# Fitting a helical minibinder to the loops of serine acetyltransferase

How can a helix grip a loop? A helix spends most of its backbone hydrogen bonds on itself, while a loop exposes peptide groups among polar and greasy side chains. The binder must satisfy that mixed surface largely with side chains. That was the problem posed by the N-terminal loops of bacterial serine acetyltransferase.

The target sequence: MNKGSFVGLNSEIKGVPCFPHGVQGIFISNSAVIGKDAVIFQHVTIGSNTLPDSKHPGSPVIGDHVYIGAGAKIIGGITIGDYCRIGANAVVYEDMPPHSVAVCASTRIVQKANLDNTYRTTLGGKGYYFQDGKLHPGTPPEKE

The starting minibinder, 63 residues long: QVFSKEALSSLEFALYLFRRVLRRIKKGDNSKKVKKRLRQAKKFLKEVAKQMKEEYKEYLKSQ

Structure prediction before any mutation:
């Protein structure tokens, strides 16, 4: 049930959050603070920075009415103001003023002619490749 | 169908907090932090129960 989730005992959560897709993969560090009316999607990390020489050591302090998209990482002794929105998979390690939006940079799409996406693995010391819905022993045939 | 997935997930979170507290108590941990977490879990359960009561009332109206 909660094997992929963790909530630190010393964290302060000021109201029950809304978890639109359950609590799977949610990590809340031991000194994090989360304000009222938080919305927290799956696989969110609210994590500490334990390196004393880092810019923001410690755990995040998150205000009220913050919306945290799936897979977002909020890291370190930073402050997230009230009414912030954090986009999916955004990595936030600086303070956010209230009423701010953090999003990932746009995906850079690069076209390449000769990609080999064949999955390869080892079983019992022998190589295998995935094709046509199954694992085959050996190496993939060369494309024509 | 009767209850929103959001209310059920919030309920799961409250129950998780109780489970953590129980584990600590079984190990003899009676610290202020454990007691504070117990009060928090109780508060969250009350909040979720209130939401679920409202959802049940709305479900009955739609029957």
């Amino acid at each position: 049930m909660n094997k992929g989730s963790f909530v630190g005992l010393n964290s302060e959560i000021k109201g029950v959050p809304c978890f639109p897709h359950g609590v799977q993969g949610i990590f809340i560090s031991n000194s994090a603070v989360i304000g009222k009316d938080a919305v927290i999607f799956q696989h969110v990390t609210i994590g500490s920075n334990t390196l004393p020489d880092s810019k923001h050591p410690g755990s995040p302090v998150i205000g009220d009415h913050v919306y945290i998209g799936a897979g977002a990482k909020i890291i370190g002794g930073i402050t997230i103001g009230d009414y912030c929105r954090i986009g999916a998979n955004a990595v936030v390690y600086e303070d956010m003023p209230p009423h701010s939006v953090a999003v990932c940079a746009s995906t850079r799409i690069v076209q390449k002619a000769n990609l080999d996406n064949t999955y390869r693995t080892t079983l019992g010391g022998k190589g295998y490749y995935f094709q046509d819905g199954k694992l085959h022993p050996g190496t993939p045939p060369e494309k024509e | 169908q009767v209850f929103s997935k959001e209310a059920l997930s919030s309920l799961e979170f409250a129950l998780y907090l109780f489970r953590r507290v129980l584990r600590r108590i079984k190990k003899g941990d009676n610290s202020k932090k454990v007691k504070k977490r117990l009060r928090q879990a109780k508060k969250f359960l009350k909040e979720v129960a209130k939401q679920m009561k409202e959802e049940y009332k709305e479900y009955l109206k739609s029957q």

Every structure and binding outcome here was computed, not measured. Two binder helices faced the site, and each design was built from and compared with the baseline, the best design so far.

## 1. E12T and F44H

Together, E12T and F44H gave a predicted loss. The binder's E12 had rested against target V23, and its F44 against I13, G15 and V16. The variant had no reliable pose, so we can only suspect that polar histidine suited this greasy patch less than phenylalanine did.

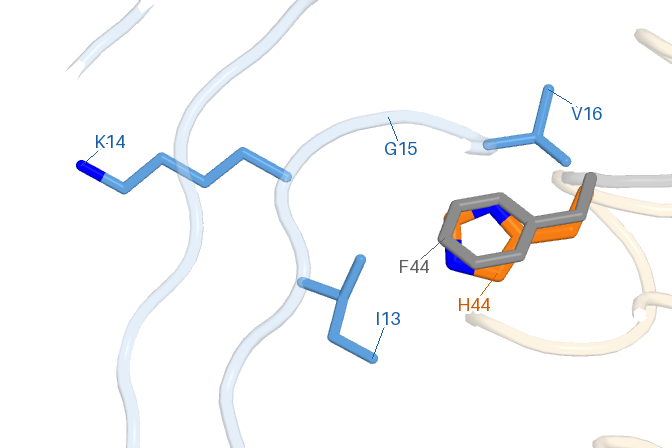
F44H, overlaid on the earlier pose near target I13, K14, G15 and V16, with the old side chain gray, the new one orange and the target blue. In every panel, a dashed line is a polar contact in that particular model; only those that persist from model to model count as bonds in the text.

## 2. A7V and I25L

A7V with I25L was predicted to be harmless, though no help. Neither binder position held a lasting contact with the target before or after, which probably explains the indifference. The baseline stayed.

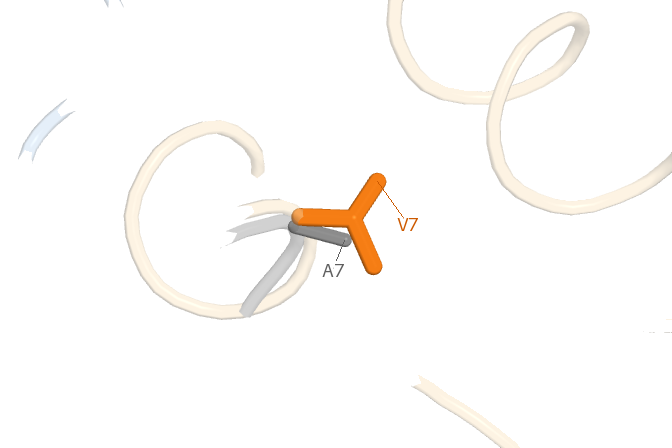
A7V, with no target residue near enough to draw.

## 3. R19N and R20Q

The design carrying R19N and R20Q outperformed the baseline in silico and replaced it. On the first helix, R19 had only grazed target M1 and N2, and asparagine made no persistent contact. Q20 kept arginine's hydrogen bond to the target's V7 backbone but leaned on L9 instead of F6, while binder L17 lost its packing against V7. Two positive charges also disappeared, and neither replacement can be credited alone.

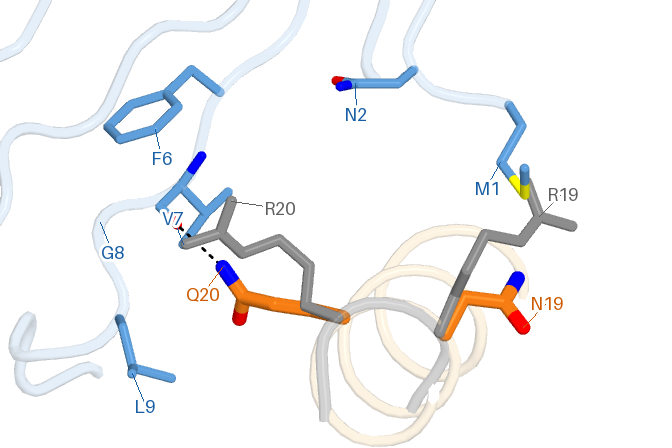
R20Q and R19N beside target M1, N2 and F6 through L9.

## 4. S10R and E47M

S10R plus E47M was predicted to destabilize the complex. Arginine kept serine's hydrogen bond to the target's P17 backbone, added one to V16 and lay against both. Methionine still touched V16 but could not reproduce glutamate's backbone bond. Binder S9 also let go of target F19, and binder K43 of K14, so the new contacts apparently did not repay the losses.

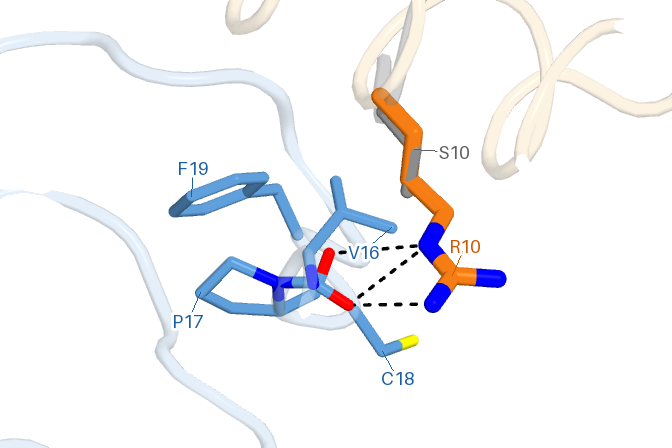
S10R alongside target V16, P17, C18 and F19.

## 5. Q40M

Q40M, on its own, brought a predicted gain and was carried forward. On the second helix, glutamine had hydrogen-bonded to the backbone of target I13, whereas methionine lay against target E12 and I13. Covering their nonpolar carbons with a flexible, greasy side chain was plausibly worth more than a polar bond that water could also supply.

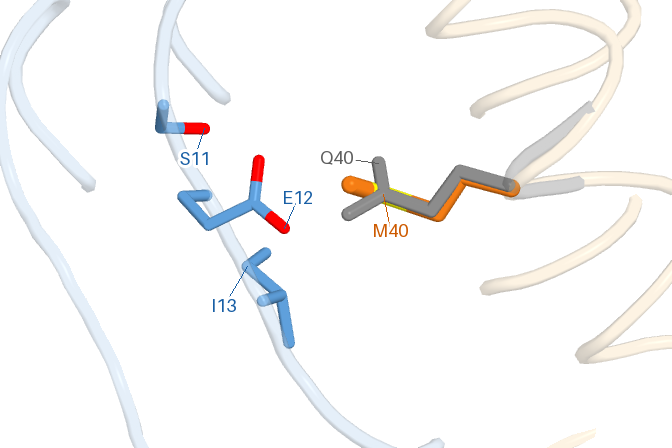
Q40M next to target S11, E12 and I13.

## 6. F13V and E47R

With F13V and E47R, the design was expected to be a much weaker binder. Its F13 had nestled among target V7, I13, P17, F19 and V23, and its E47 had bonded to the V16 backbone. No dependable pose emerged. Valine probably left that hydrophobic cluster underfilled, although the charge reversal may have contributed.

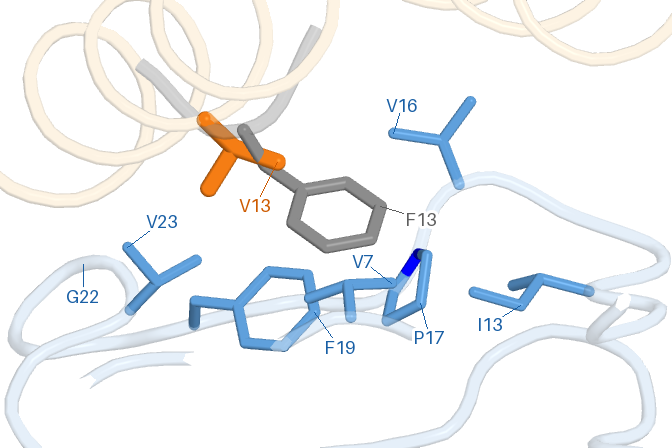
F13V amid target V7, I13, V16, P17, F19, G22 and V23.

## 7. F13L and M40Q

Combining F13L with M40Q underperformed in silico. Leucine reached only target P17 and F19, giving up V7, I13 and V23, while glutamine regained its I13 backbone bond but left target E12. Undoing a helpful replacement could itself explain the loss, yet the shrunken footprint suggested that leucine was too small.

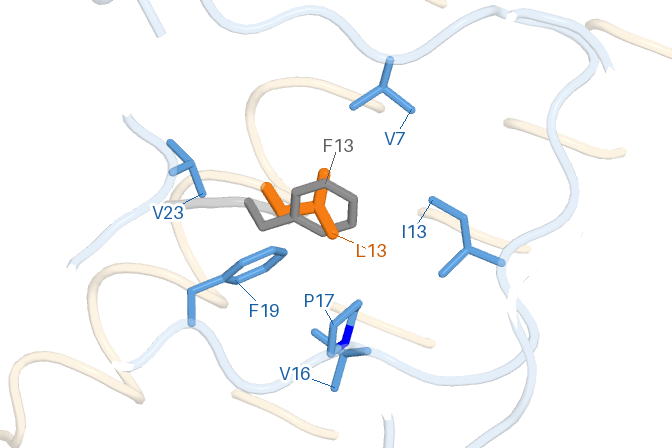
F13L among target V7, I13, V16, P17, F19 and V23.

## 8. E12D and L17R

A large predicted loss followed E12D and L17R. Aspartate left target V23 and merely brushed M1. Where leucine had skimmed target V7, arginine packed against it and bonded to S11 and the backbones of G8, L9 and S11. But binder R37 already served those groups, and it lost its G8 bond while gaining one to N10. Two arginines may have been competing for one loop; extra hydrogen bonds were no guarantee of improvement.

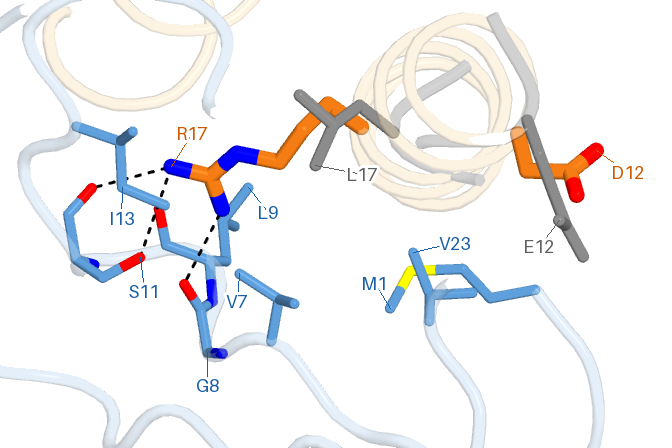
L17R and E12D with target M1, V7, G8, L9, S11, I13 and V23.

## 9. K43S

K43S left predicted binding essentially unchanged and was not kept. The shorter serine gave up lysine's hydrogen bond to the target's K14 backbone, and binder E47 lost its bond to V16. Both bonds therefore looked dispensable here.

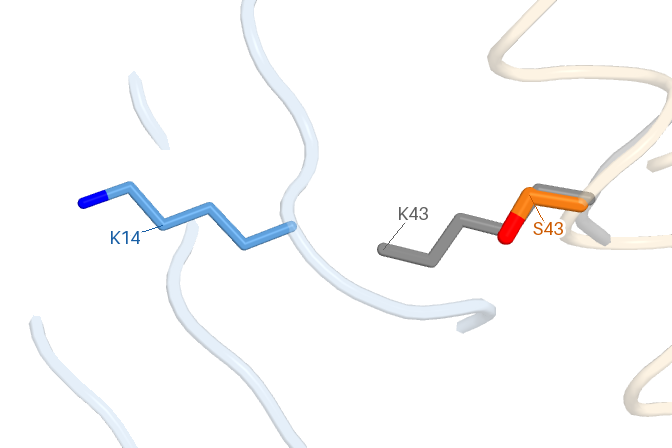
K43S near target K14.

## 10. E6P and K33V

The pair E6P and K33V was predicted to stabilize the complex and became the baseline. Binder position 6 moved from target C18 to P20, and neighboring K5 settled against target H21. V33 kept lysine's contact with target L9 and added N10. Proline is often tolerated near the start of a helix, and both replacements traded charge for compact nonpolar surface, so either may have helped.

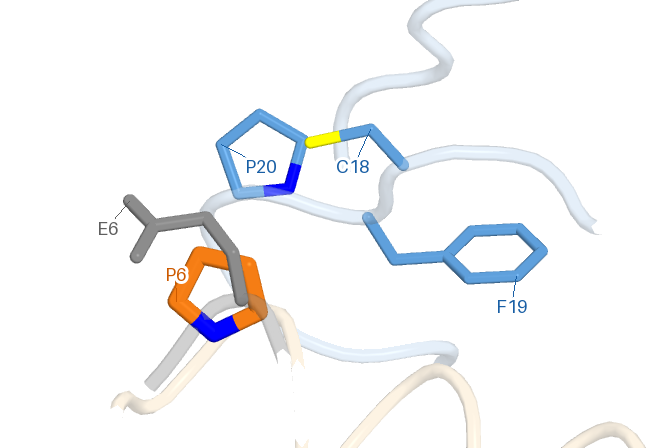
E6P beside target C18, F19 and P20.

## 11. E12L

For E12L, the prediction was neutral. The binder's glutamate had touched target V23, while leucine found no steady partner. That contact seemed to matter little, and the baseline stood.

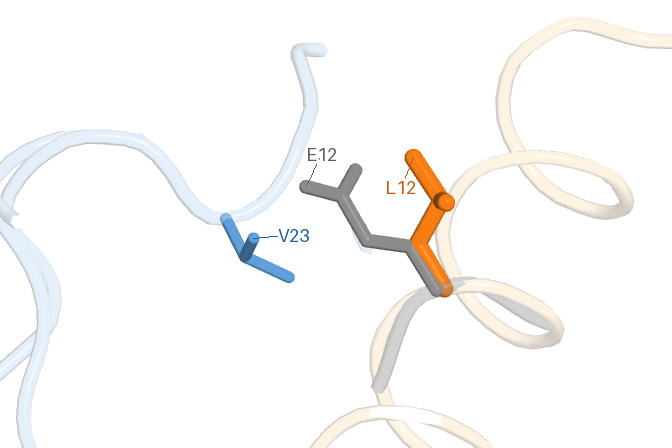
E12L near target V23.

## 12. Q20R

Restoring arginine through Q20R made no appreciable difference in silico and was not adopted. The bond to the target's V7 backbone survived, but the L9 contact did not. Binder L17 regained V7, while Y16 lost its bond there. This hinted that R19N mattered in design 3, although the background had since changed.

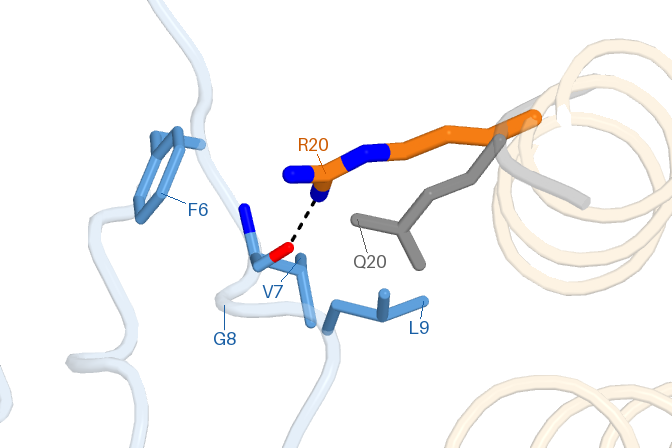
Q20R alongside target F6, V7, G8 and L9.

## 13. S10A and Q20M

S10A with Q20M was predicted to be harmful. Alanine lost serine's bond to the target's P17 backbone. Methionine lay against target V7 and L9 but could not bond to the V7 backbone, and binder Y16 lost its bond there too. Leaving these peptide groups without partners probably cost more than the added packing returned.

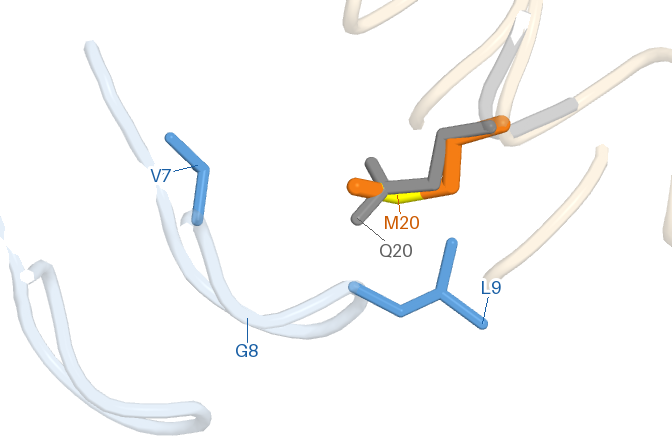
Q20M beside target V7, G8 and L9.

## 14. Y16W and M40S

Y16W and M40S together performed about as well as the baseline in silico, so neither was kept. Tryptophan surrendered tyrosine's backbone bond but spread across target S5, F6, V7 and V23. Serine abandoned target E12 and I13. Broader aromatic coverage may have offset the missing methionine, though tryptophan was never tested alone.

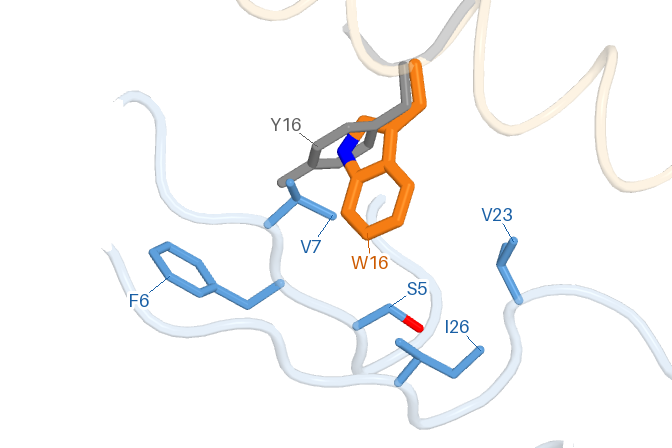
Y16W with target S5, F6, V7, V23 and I26.

## 15. R24Q and F44Q

R24Q combined with F44Q was predicted to destabilize the complex severely. Binder position 24 touched target L9 either way. Q44 still met target G15 and V16, and bonded to the I13 and G15 backbones, but no longer packed against I13; binder K43 also released K14. As with histidine, a polar group seemed a poor substitute for the phenyl ring.

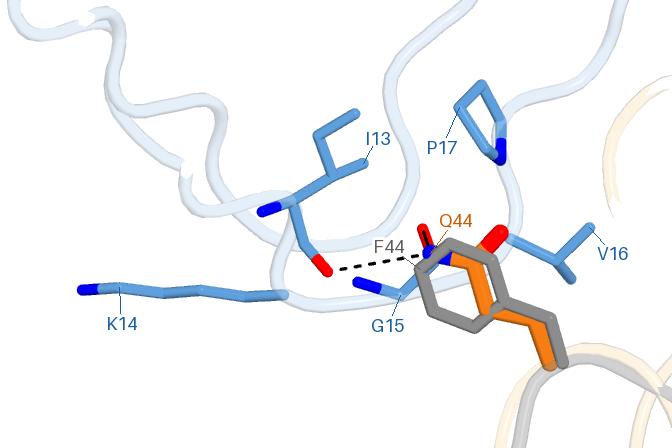
F44Q along target I13 through P17.

## 16. V33H and R37F

The design with V33H and R37F underperformed badly in silico. Histidine kept target N10 but lost L9. Phenylalanine covered target V7, G8 and L9, yet could make none of arginine's bonds to S11 or the G8, L9 and S11 backbones. Binder Q20 lost its contacts too. A new salt bridge from binder E12 to target K3 did not rescue the design, which suggested that this loop needed its hydrogen-bond donor.

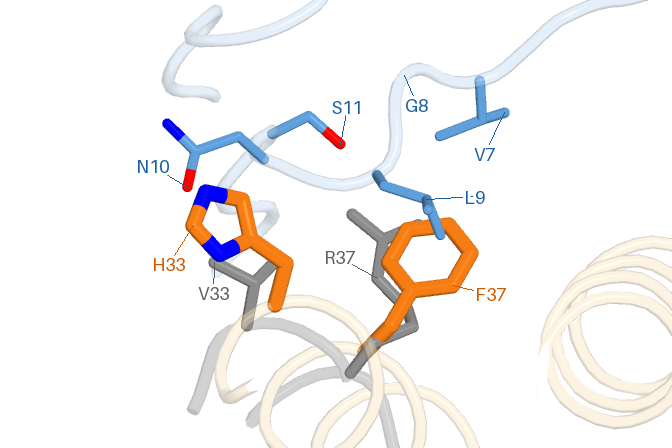
R37F and V33H against target V7 through S11.

## 17. S10M and F44M

S10M and F44M produced a predicted loss. M10 touched target V16 but forfeited the P17 backbone bond. M44 retained target I13 and V16 without covering G15, and binder S9 and K43 lost contacts as well. A flat ring may fit over glycine better than a flexible chain, but the two effects could not be separated.

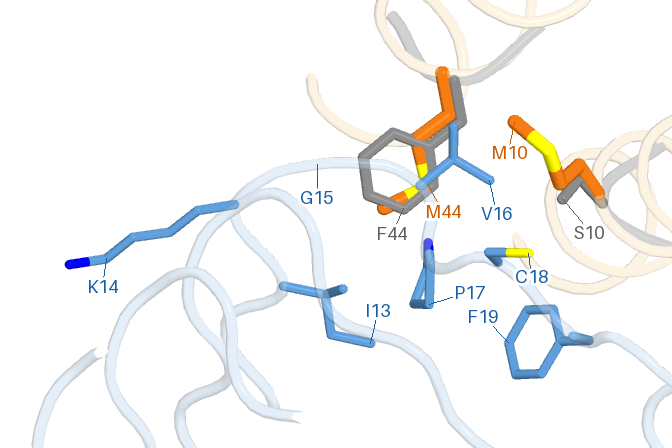
F44M and S10M along target I13 through F19.

## 18. S9A and E12Q

With S9A and E12Q, the design was expected to be a stronger binder, and both were kept. Serine had by now touched only target G22; alanine added F19. Glutamine turned from target V23 to M1, while binder F13 reached I28 and L17 returned to V7. A small, helix-favoring methyl group and one less charge may have let the first helix seat more closely.

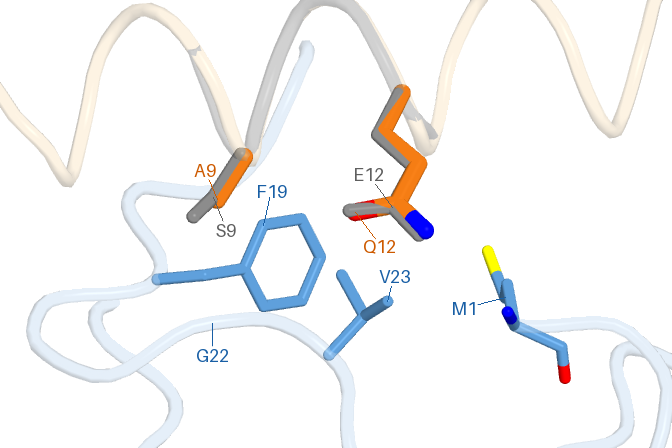
S9A and E12Q with target M1, F19, G22 and V23.

## What this target wants

Design 18 was the best overall, with a confidently modelled interface and a large predicted gain over the start. It carried E6P, S9A, E12Q, R19N, R20Q, K33V and Q40M.

Its sequence: QVFSKPALASLQFALYLFNQVLRRIKKGDNSKVVKKRLRMAKKFLKEVAKQMKEEYKEYLKSQ

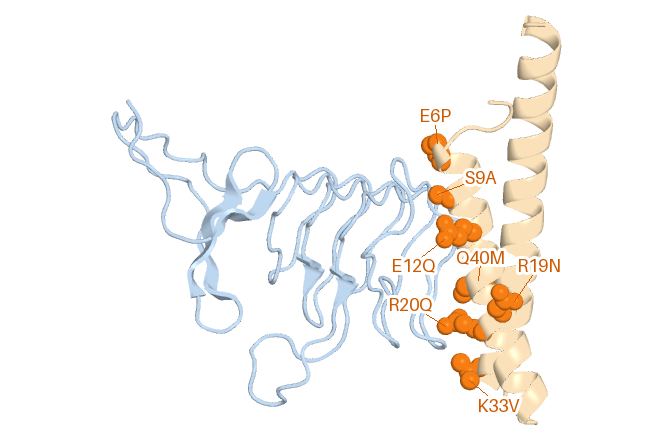
The final complex, with the target pale blue, the binder pale orange and the replaced side chains as orange spheres.

The predictions favored two aromatic anchors on the binder: F13 within the target's V7, I13, P17 and F19 cluster, and F44 across I13, G15 and V16. Around them, they favored binder side chains that hydrogen-bond to exposed target backbone: R37 at G8, L9 and S11, a small S10 at P17, and glutamine or arginine at position 20 for V7. Nonpolar packing suited binder position 40, and compact P6, A9 and V33 appeared in improved designs. Binder positions 12 and 43 allowed some latitude.

The predictions argued against shrinking either anchor, making position 44 polar, replacing the backbone-binding side chains at 10, 20 and 37 with greasy ones, or crowding R37 with another arginine. Because those warnings came from paired replacements, they remain inferences about any single position.